# Minibinder design against the PTS EIIA type-2 domain of multiphosphoryl transfer protein

The target is the PTS EIIA type-2 domain of the multiphosphoryl transfer protein from Xanthomonas campestris pv. campestris.

Target sequence: APVTPDLVRLRATARDKDDAIAQAAQLLVAAGCVAPGYDASMRRREGLANTFLGHGLAIPHGVGEDRHLVRRDGIAVLQLPEGVEWNPGQTTRLVVGIAAQSDTHITLLRRLTRLIQDPAQLEALFTTDDPAVIVAALTGD

Starting 72-residue minibinder, the first baseline: MLTPKEIFEFLEKLGINSVALVNFLFDFSGPEEADRNIRKVLRELLENIKKKYGLDFDVEKTVDYIIKKGLQ

The two are predicted to dock like this:
């Protein structure tokens, strides 16, 4: 599965959006999902268009031209209980960093779309101290 | 009956960034495959919203509107 407990960092803090993206990329590198340099690709993609889906959830990912940096599917999750400003008026509390070579991104997006319609369930993800809760939310149903 | 623009604005009021959903899928797929996948995602979202809030609107026209917004 593309999400495992070692790809989830709970109770993290980030200085700003770029730091949050870097932390998500570090998780992906450490798990062997992407080559070093994927963080720059993710920051470049974020600069082209906002990846904030709503309700504290952002989905940074790399530009298509850097697909060669993806070694295998991986979804990194950074829980930021204190949040980080993503854009003016948009505070992110859960960063879902995505590296995909397969149809994993489609399935994940459908689940995230359901989550943003249920803010109470999202709030549980922002506050849990059990990474399995986050893994189940992103891979269940 | 609400127009596609009114439903798009309603999603924004609910805090749902539908344009970001469109942009995401076009990052991973060629345009025809991305179009098929985003239509599935947007239809599911809009049907849920229609049911949850008891709204009357044309789902297909609203999907078309949101995709157009995301590609501009």
């Amino acid at each position: 599965a593309p999400v495992t407990p070692d790809l989830v960092r709970l109770r993290a803090t980030a200085r700003d959006k770029d730091d949050a993206i870097a932390q998500a990329a570090q998780l992906l590198v450490a798990a062997g999902c992407v080559a070093p340099g994927y963080d720059a690709s993710m920051r470049r993609r974020e600069g082209l268009a906002n990846t904030f889906l709503g309700h504290g959830l952002a989905i940074p990912h790399g530009v298509g031209e850097d697909r060669h940096l993806v070694r295998r599917d991986g979804i990194a999750v950074l829980q930021l209980p204190e949040g980080v400003e993503w854009n003016p008026g948009q505070t992110t509390r859960l960063v879902v960093g995505i590296a995909a070579q397969s149809d994993t991104h489609i399935t994940l997006l459908r689940r995230l779309t359901r989550l943003i319609q249920d803010p109470a369930q999202l709030e549980a993800l922002f506050t849990t101290d059990d990474p399995a809760v986050i893994v189940a939310a992103l891979t269940g149903d | 009956m609400l127009t596609p623009k009114e439903i798009f604005e309603f999603l924004e009021k609910l805090g749902i960034n539908s344009v970001a959903l469109v942009n995401f899928l076009f990052d991973f797929s060629g345009p025809e495959e991305a179009d098929r996948n985003i239509r599935k995602v947007l239809r599911e979202l809009l049907e849920n919203i229609k049911k949850k809030y008891g709204l009357d609107f044309d789902v297909e026209k609203t999907v078309d509107y949101i995709i157009k917004k995301g590609l501009q």

All structures and binding outcomes here are computed predictions, and none has been measured.

1. F24Y+S29D. In helix 2, binder F24 lies against target I59, H61, I98, H105 and L109, while S29 in the next loop grazes target H105. Predicted binding is about the same, so the baseline stays. Y24 keeps the ring's contacts and adds a hydrogen bond to target H105, but D29 sits near the like charge of target D103. A small gain and a small repulsion may cancel, or neither may matter much.

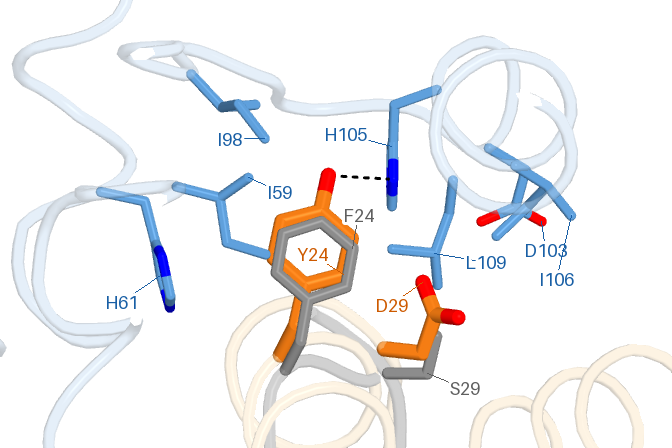
F24Y+S29D near target I59, H61, D103 and H105, with old side chains in gray, new ones in orange and target residues in blue. The close-ups each come from a single predicted structure, whose polar contacts are dashed; the text follows the consensus of the predictions, so the two can differ.

2. A20Y+I49Q. Binder A20 in helix 2 lightly contacts target N50, F52 and L53, and binder I49 in helix 3 just reaches target Q117. The predicted effect is strongly negative. Y20 rests against target N50 and F52 and hydrogen-bonds to the former, while binder Q49 hydrogen-bonds to target Q117. These added contacts do not explain the loss.

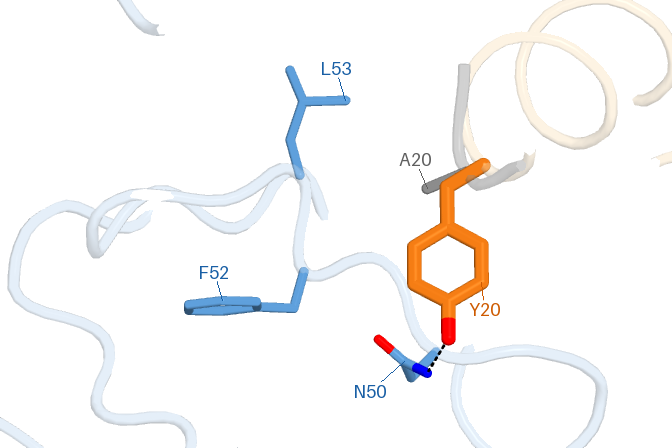
A20Y beside target N50, F52 and L53.

3. N23Q+F24Y. Binder N23 in helix 2 skims target R45 and A49, and its neighbor F24 occupies the patch around target I59, I98 and L109. Predicted binding is essentially unchanged, and neither swap is kept. Q23 remains peripheral. Y24 loses touch with target H105 this time, and binder F28 shifts from target H61 and H105 to S102 and D103. Tyrosine seems tolerated, probably because it preserves the aromatic ring.

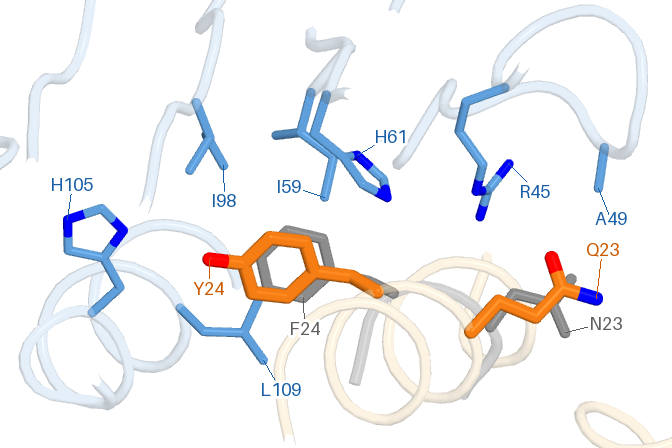
N23Q+F24Y with target R45, A49, I59, H61 and L109.

4. G15Q+F24W. Binder G15, in the loop after helix 1, brushes target L53, G54 and H55, while F24 sits among target I59, H61, I98, H105 and L109. The pair is predicted to weaken binding. Q15 leans on target H55, and W24 trades target H105 for L108. Binder L21 loses target L109, and binder D27 loses target H61. The larger ring may displace its neighbors, though replacing a flexible loop glycine could also be costly.

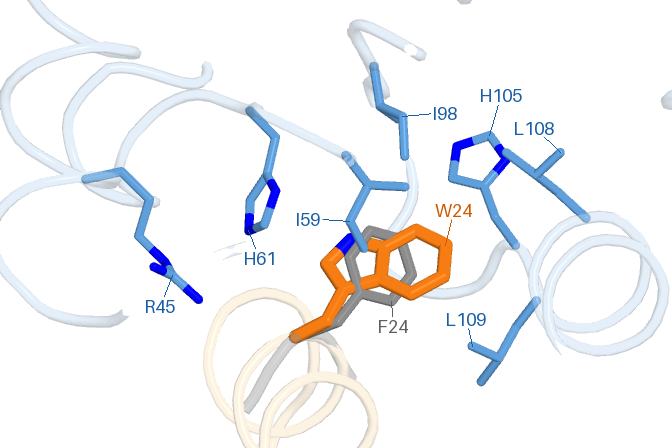
F24W among target I59, H61, I98, H105, L108 and L109.

5. V41E+E44D. In helix 3, binder V41 rests on target T113, and E44 forms salt bridges with target R110 and R114. Predicted binding is weaker. E41 takes over the bridge to target R110 but leaves T113, and D44 has no stable partner. Aspartate is probably too short to reach the arginines, and the new charge at 41 may not repay the nonpolar contact it replaces.

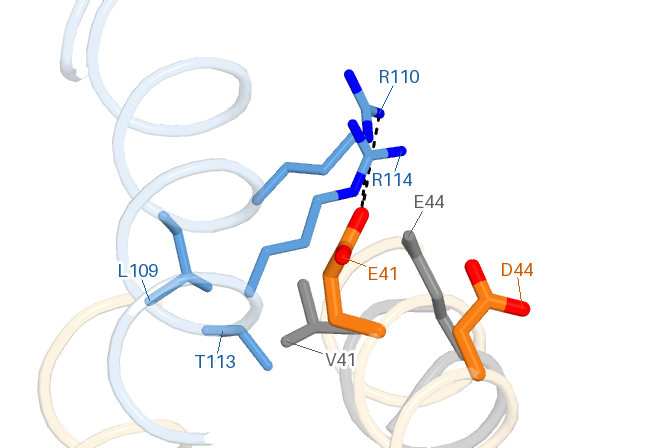
V41E+E44D facing target L109, R110, T113 and R114.

6. R43K+E44K+N48E. Along binder helix 3, R43 has no lasting target contact, E44 pairs with target R110 and R114, and N48 grazes target Q117. Predicted binding is far weaker. Neither lysine engages the target, and although E48 hydrogen-bonds to target Q117, binder V41 and L45 both lose target T113. The charge reversal at 44, opposite the arginines, is the likeliest cause, but it is not tested alone.

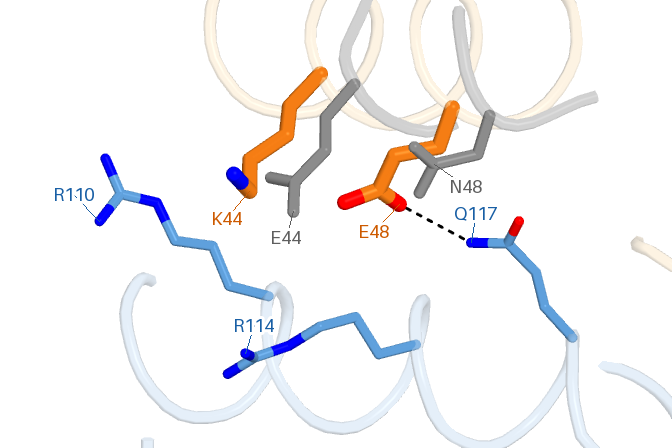
E44K+N48E with target R110, R114 and Q117.

7. N37L+L45A. In helix 3, binder N37 contacts target I106, and L45 lies across target T113 and Q117. The predicted effect is negative. L37 still meets target I106, whereas A45 hardly reaches the leucine's former partners. Lost nonpolar bulk at binder position 45 is a plausible reason, although a cost from N37L cannot be excluded.

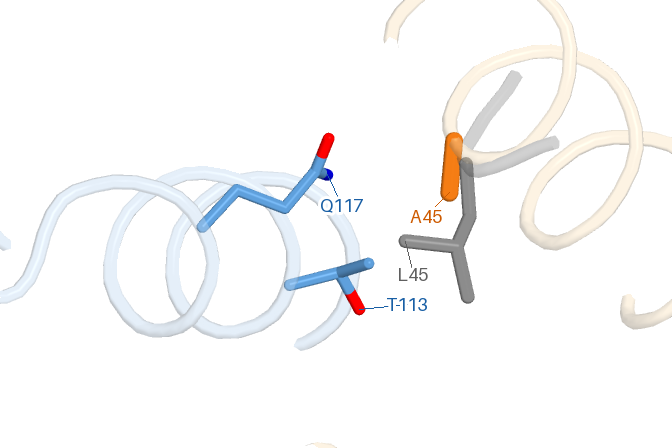
L45A opposite target T113 and Q117.

8. T3S+S29G+L45M. Binder T3, near the N-terminus, has no steady partner on the target. Loop residue S29 skims target H105, and binder L45 contacts target T113 and Q117. The predicted effect is neutral, leaving the baseline as it is. M45 keeps the leucine's partners, while binder I49 gains target Q117 and V41 loses target T113. Methionine appears long and nonpolar enough to stand in for leucine.

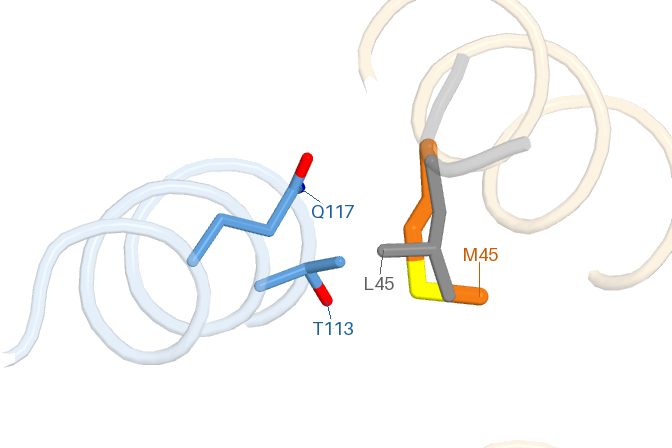
L45M opposite target T113 and Q117.

9. D27W+E44Q. Binder D27 in helix 2 makes a salt bridge with target R45 and a hydrogen bond to target H61. Binder E44 bridges to target R110 and R114. These swaps are predicted to weaken binding greatly. W27 lies against target R45 and L48 and makes a backbone hydrogen bond with target G64, while Q44 hydrogen-bonds to target R110. Neutral contacts seem to be poor substitutes for the salt bridges, though the cost of each swap cannot be separated.

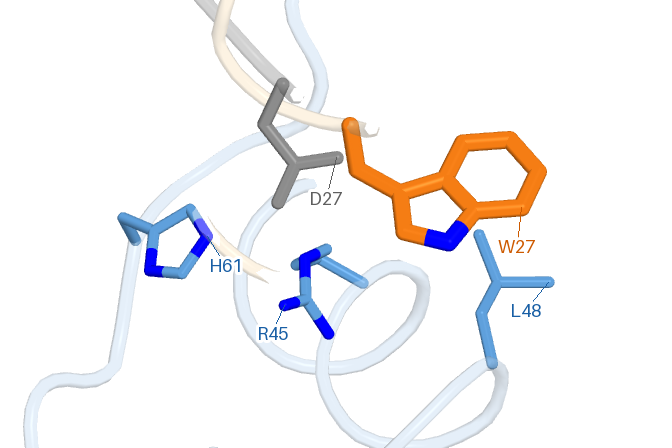
D27W near target R45, L48 and H61.

10. L21M+L45M. Binder L21 in helix 2 touches target L53 and L109, and binder L45 in helix 3 touches target T113 and Q117. Predicted binding is stronger, and this design becomes the baseline. M21 keeps target L109 and exchanges L53 for T113, which M45 also contacts. Flexible, unbranched side chains may fit this face of the target helix better. L45M is part of the neutral design 8, which points toward L21M or the combination without settling the matter.

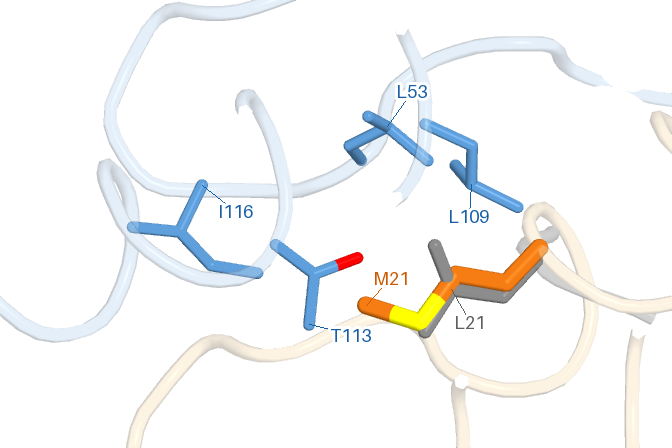
L21M among target L53, L109, T113 and I116.

11. L25W+E44A. Binder L25 in helix 2 sits against target I106 and L109, and E44 pairs with target R110 and R114. The predicted effect is large and negative. W25 retains the leucine's partners, but A44 makes no stable contact. Binder M21 also loses target L109, and N37 loses target I106. The missing salt bridges probably hurt, and the bulky tryptophan may crowd its neighbors as well.

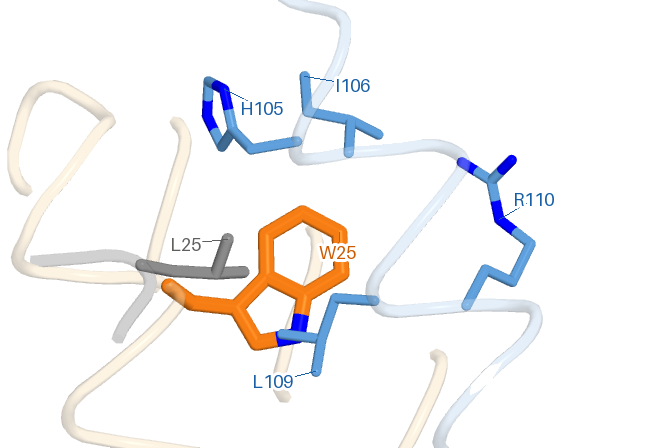
L25W beside target H105, I106, L109 and R110.

12. F24D+N37S. Binder F24 covers target I59, H61, I98, H105 and L109, and binder N37 meets target I106. Predicted binding is much weaker. D24 finds a salt bridge with target R45 but gives up I98, H105 and L109, while S37 still touches target I106. Binder M21, L25 and F28 also lose some packing. The likely problem is a small, charged side chain on a largely nonpolar patch that suits a ring.

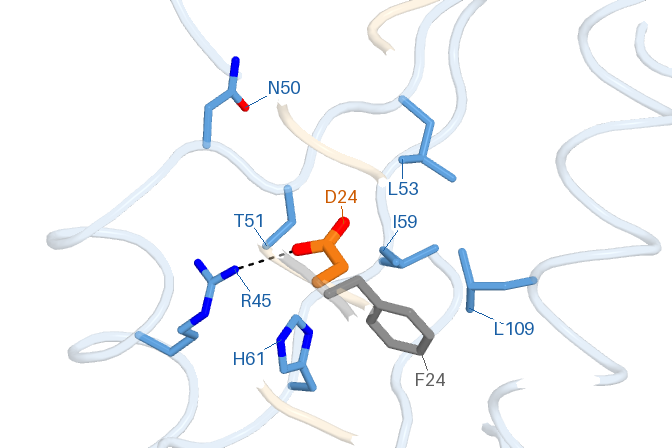
F24D with target R45, I59, H61 and L109.

13. I16Y+E44G. Binder loop residue I16 rests on target I116, and E44 in helix 3 bridges to target R110 and R114. Together the swaps are predicted to weaken binding sharply. Y16 keeps target I116 and adds H55 and Q117, but G44 has no steady contact and binder V41 loses target T113. Glycine removes the charge and tends to destabilize helices, which may outweigh anything the tyrosine adds.

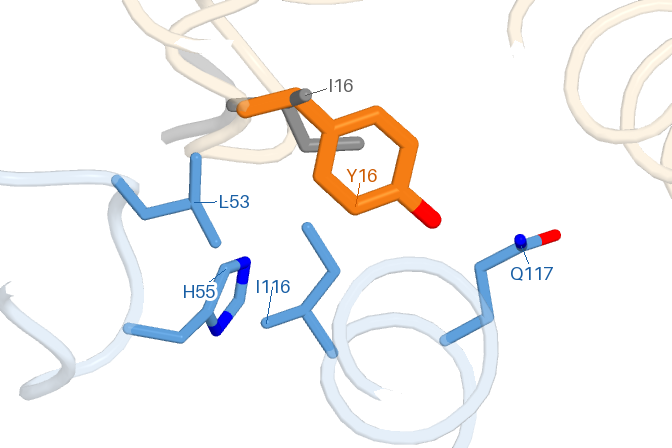
I16Y near target L53, H55, I116 and Q117.

14. N17F+N37L. Binder N17, in the loop before helix 2, hydrogen-bonds to the backbone of target F52. It also lies against target L53 and bonds to it backbone to backbone. Binder N37 contacts target I106. Predicted binding is far weaker. The binder cannot be placed reliably, so its new contacts are unknown. Phenylalanine lacks asparagine's hydrogen-bonding amide, which may undo an anchor, but N37L also appears in the weaker design 7 and could contribute.

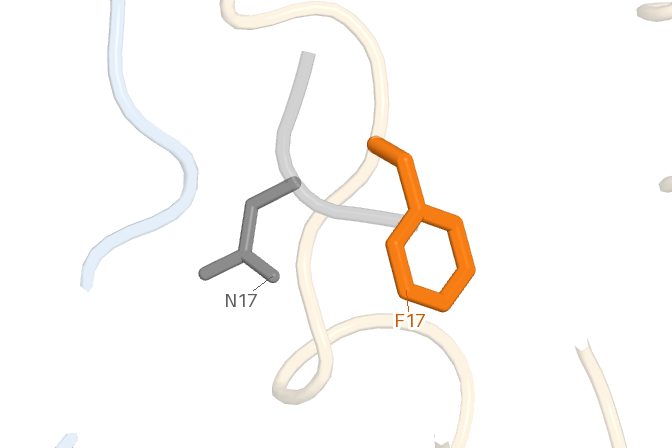
N17F with the old binder laid onto the new pose, where no target residue is close enough to draw.

15. F24Y+L25M. In helix 2, binder F24 touches target I59, H61, I98, H105 and L109, and L25 touches target I106 and L109. The predicted effect is positive, and both swaps join M21 and M45 in the baseline. Y24 hydrogen-bonds to the backbone of target H105 while keeping most of the ring's contacts, and M25 stays on target I106. F24Y brings no net gain in designs 1 and 3, so the benefit may come from M25 or from how the tyrosine settles beside the methionines.

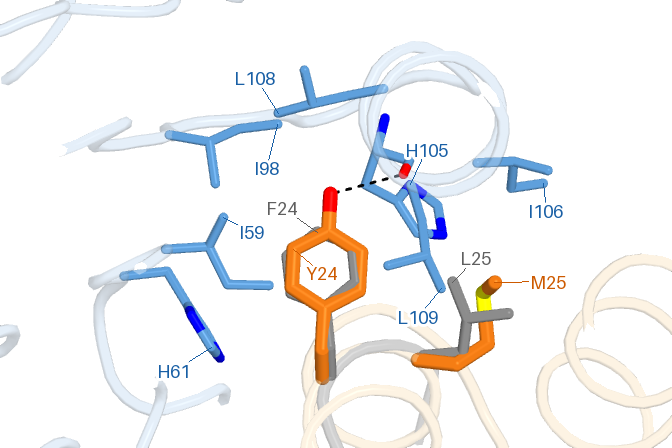
F24Y+L25M with target I59, H61, H105, I106 and L109.

16. N17L+M21I+E33K. Binder N17 bonds to the target backbone at F52 and L53, and M21 contacts target L109 and T113. Binder E33 in helix 3 lies near the like charge of target D103. The predicted effect is strongly negative. The modelled placement is too uncertain for contacts to be read. As in design 14, a nonpolar residue replaces N17, suggesting that its amide helps position the binder, though the branched I21 or the charge reversal at 33 may share the cost.

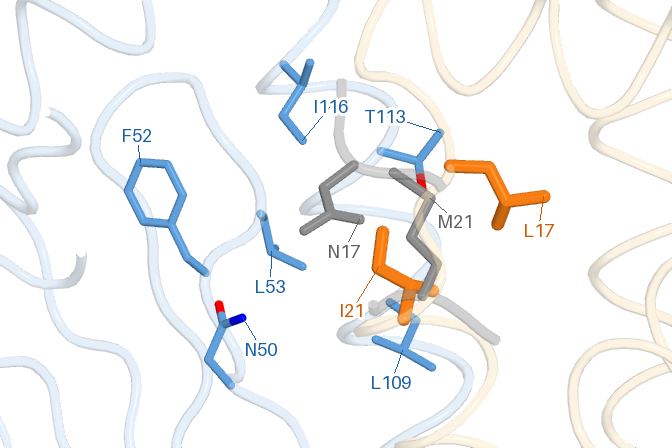
N17L+M21I with target F52, L53, L109, T113 and I116.

17. N23Q+S29D+V41I. Binder N23 brushes target R45 and A49, S29 grazes target H105, and V41 in helix 3 sits on target L109 and T113. Predicted binding is slightly stronger, and all three swaps enter the baseline. Q23 stays marginal, D29 rests against target H105 and hydrogen-bonds to it, and I41 extends its contacts to target R110. Binder F28 also gains target I98. Fuller packing at 41 and the bond from 29 could each explain the small gain.

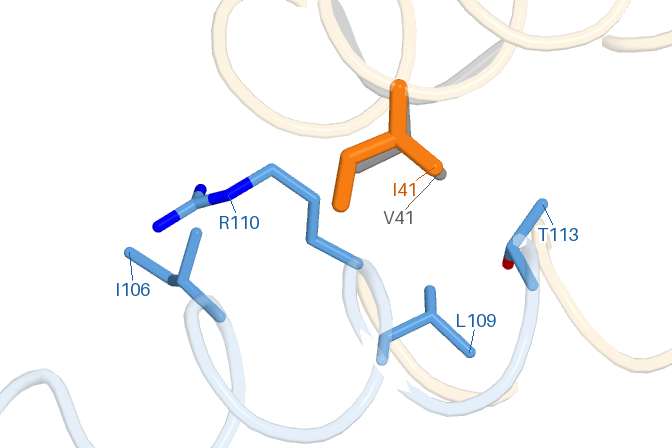
V41I facing target I106, L109, R110 and T113.

18. F28T+D29I. At the end of helix 2, binder F28 contacts target H61, I98, A100 and H105, and its backbone hydrogen-bonds to target R67. Binder D29 bonds to target H105. The swaps are predicted to weaken binding slightly and are not kept. T28 retains the backbone bond and contact with target H105 but loses the ring's other partners, while I29 moves to target I106. New packing by binder I29, M25 and E33 may partly offset the loss.

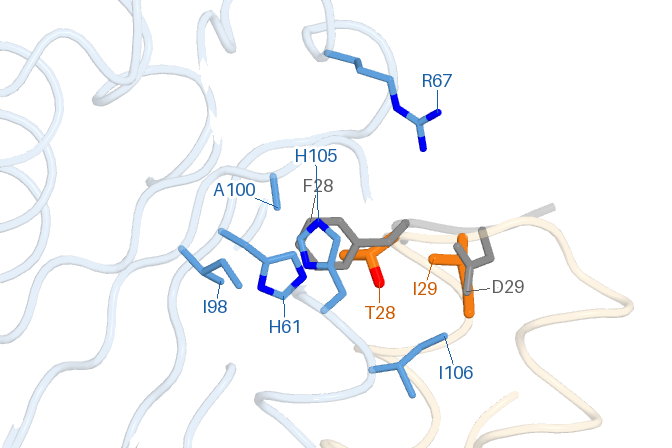
F28T+D29I with target H61, R67, I98, A100, H105 and I106.

The best design overall is design 17, which carries L21M+N23Q+F24Y+L25M+S29D+V41I+L45M. Its predicted binding is far stronger than that of the start, and its interface is modelled with confidence.

Final sequence: MLTPKEIFEFLEKLGINSVAMVQYMFDFDGPEEADRNIRKILREMLENIKKKYGLDFDVEKTVDYIIKKGLQ

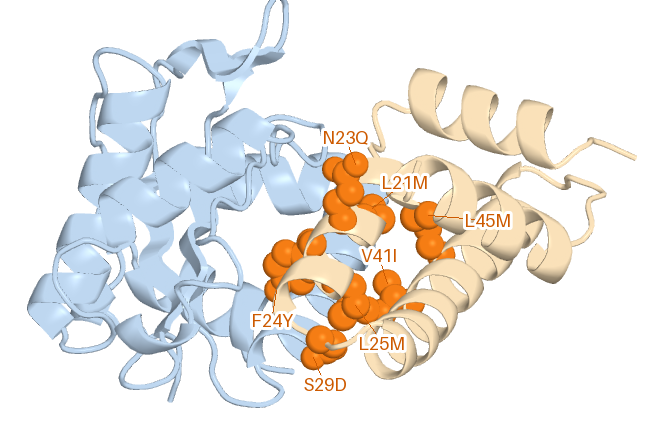
The whole final complex, with the target in pale blue, the binder in pale orange and side chains that differ from the start as orange spheres.

Against this target, the predictions favor a nonpolar core built from binder helices 2 and 3. Position 24 suits tyrosine or phenylalanine against target I59, H61, I98, H105 and L109. Methionines at binder 21, 25 and 45, with isoleucine at 41, cover the target helix from I106 to Q117. Binder F28 and D29, both beside target H105, are mildly preferred over threonine and isoleucine.

Around that core, the predictions favor keeping the polar anchors: binder N17 on the backbone of target F52 and L53, binder D27 with target R45 and H61, and binder E44 facing target R110 and R114, of which it bridges only R114 in the final design.

The predictions disfavor nonpolar residues at binder 17, aspartate or tryptophan at 24, loss of the acid at 27, alanine at 45, and shortening, neutralizing or reversing the acid at 44. Every design combines swaps, so these preferences are inferences, best supported where a pattern recurs, as at 17 and 44. Extra contacts at the rim do not rescue predicted binding in the designs that give up an anchor.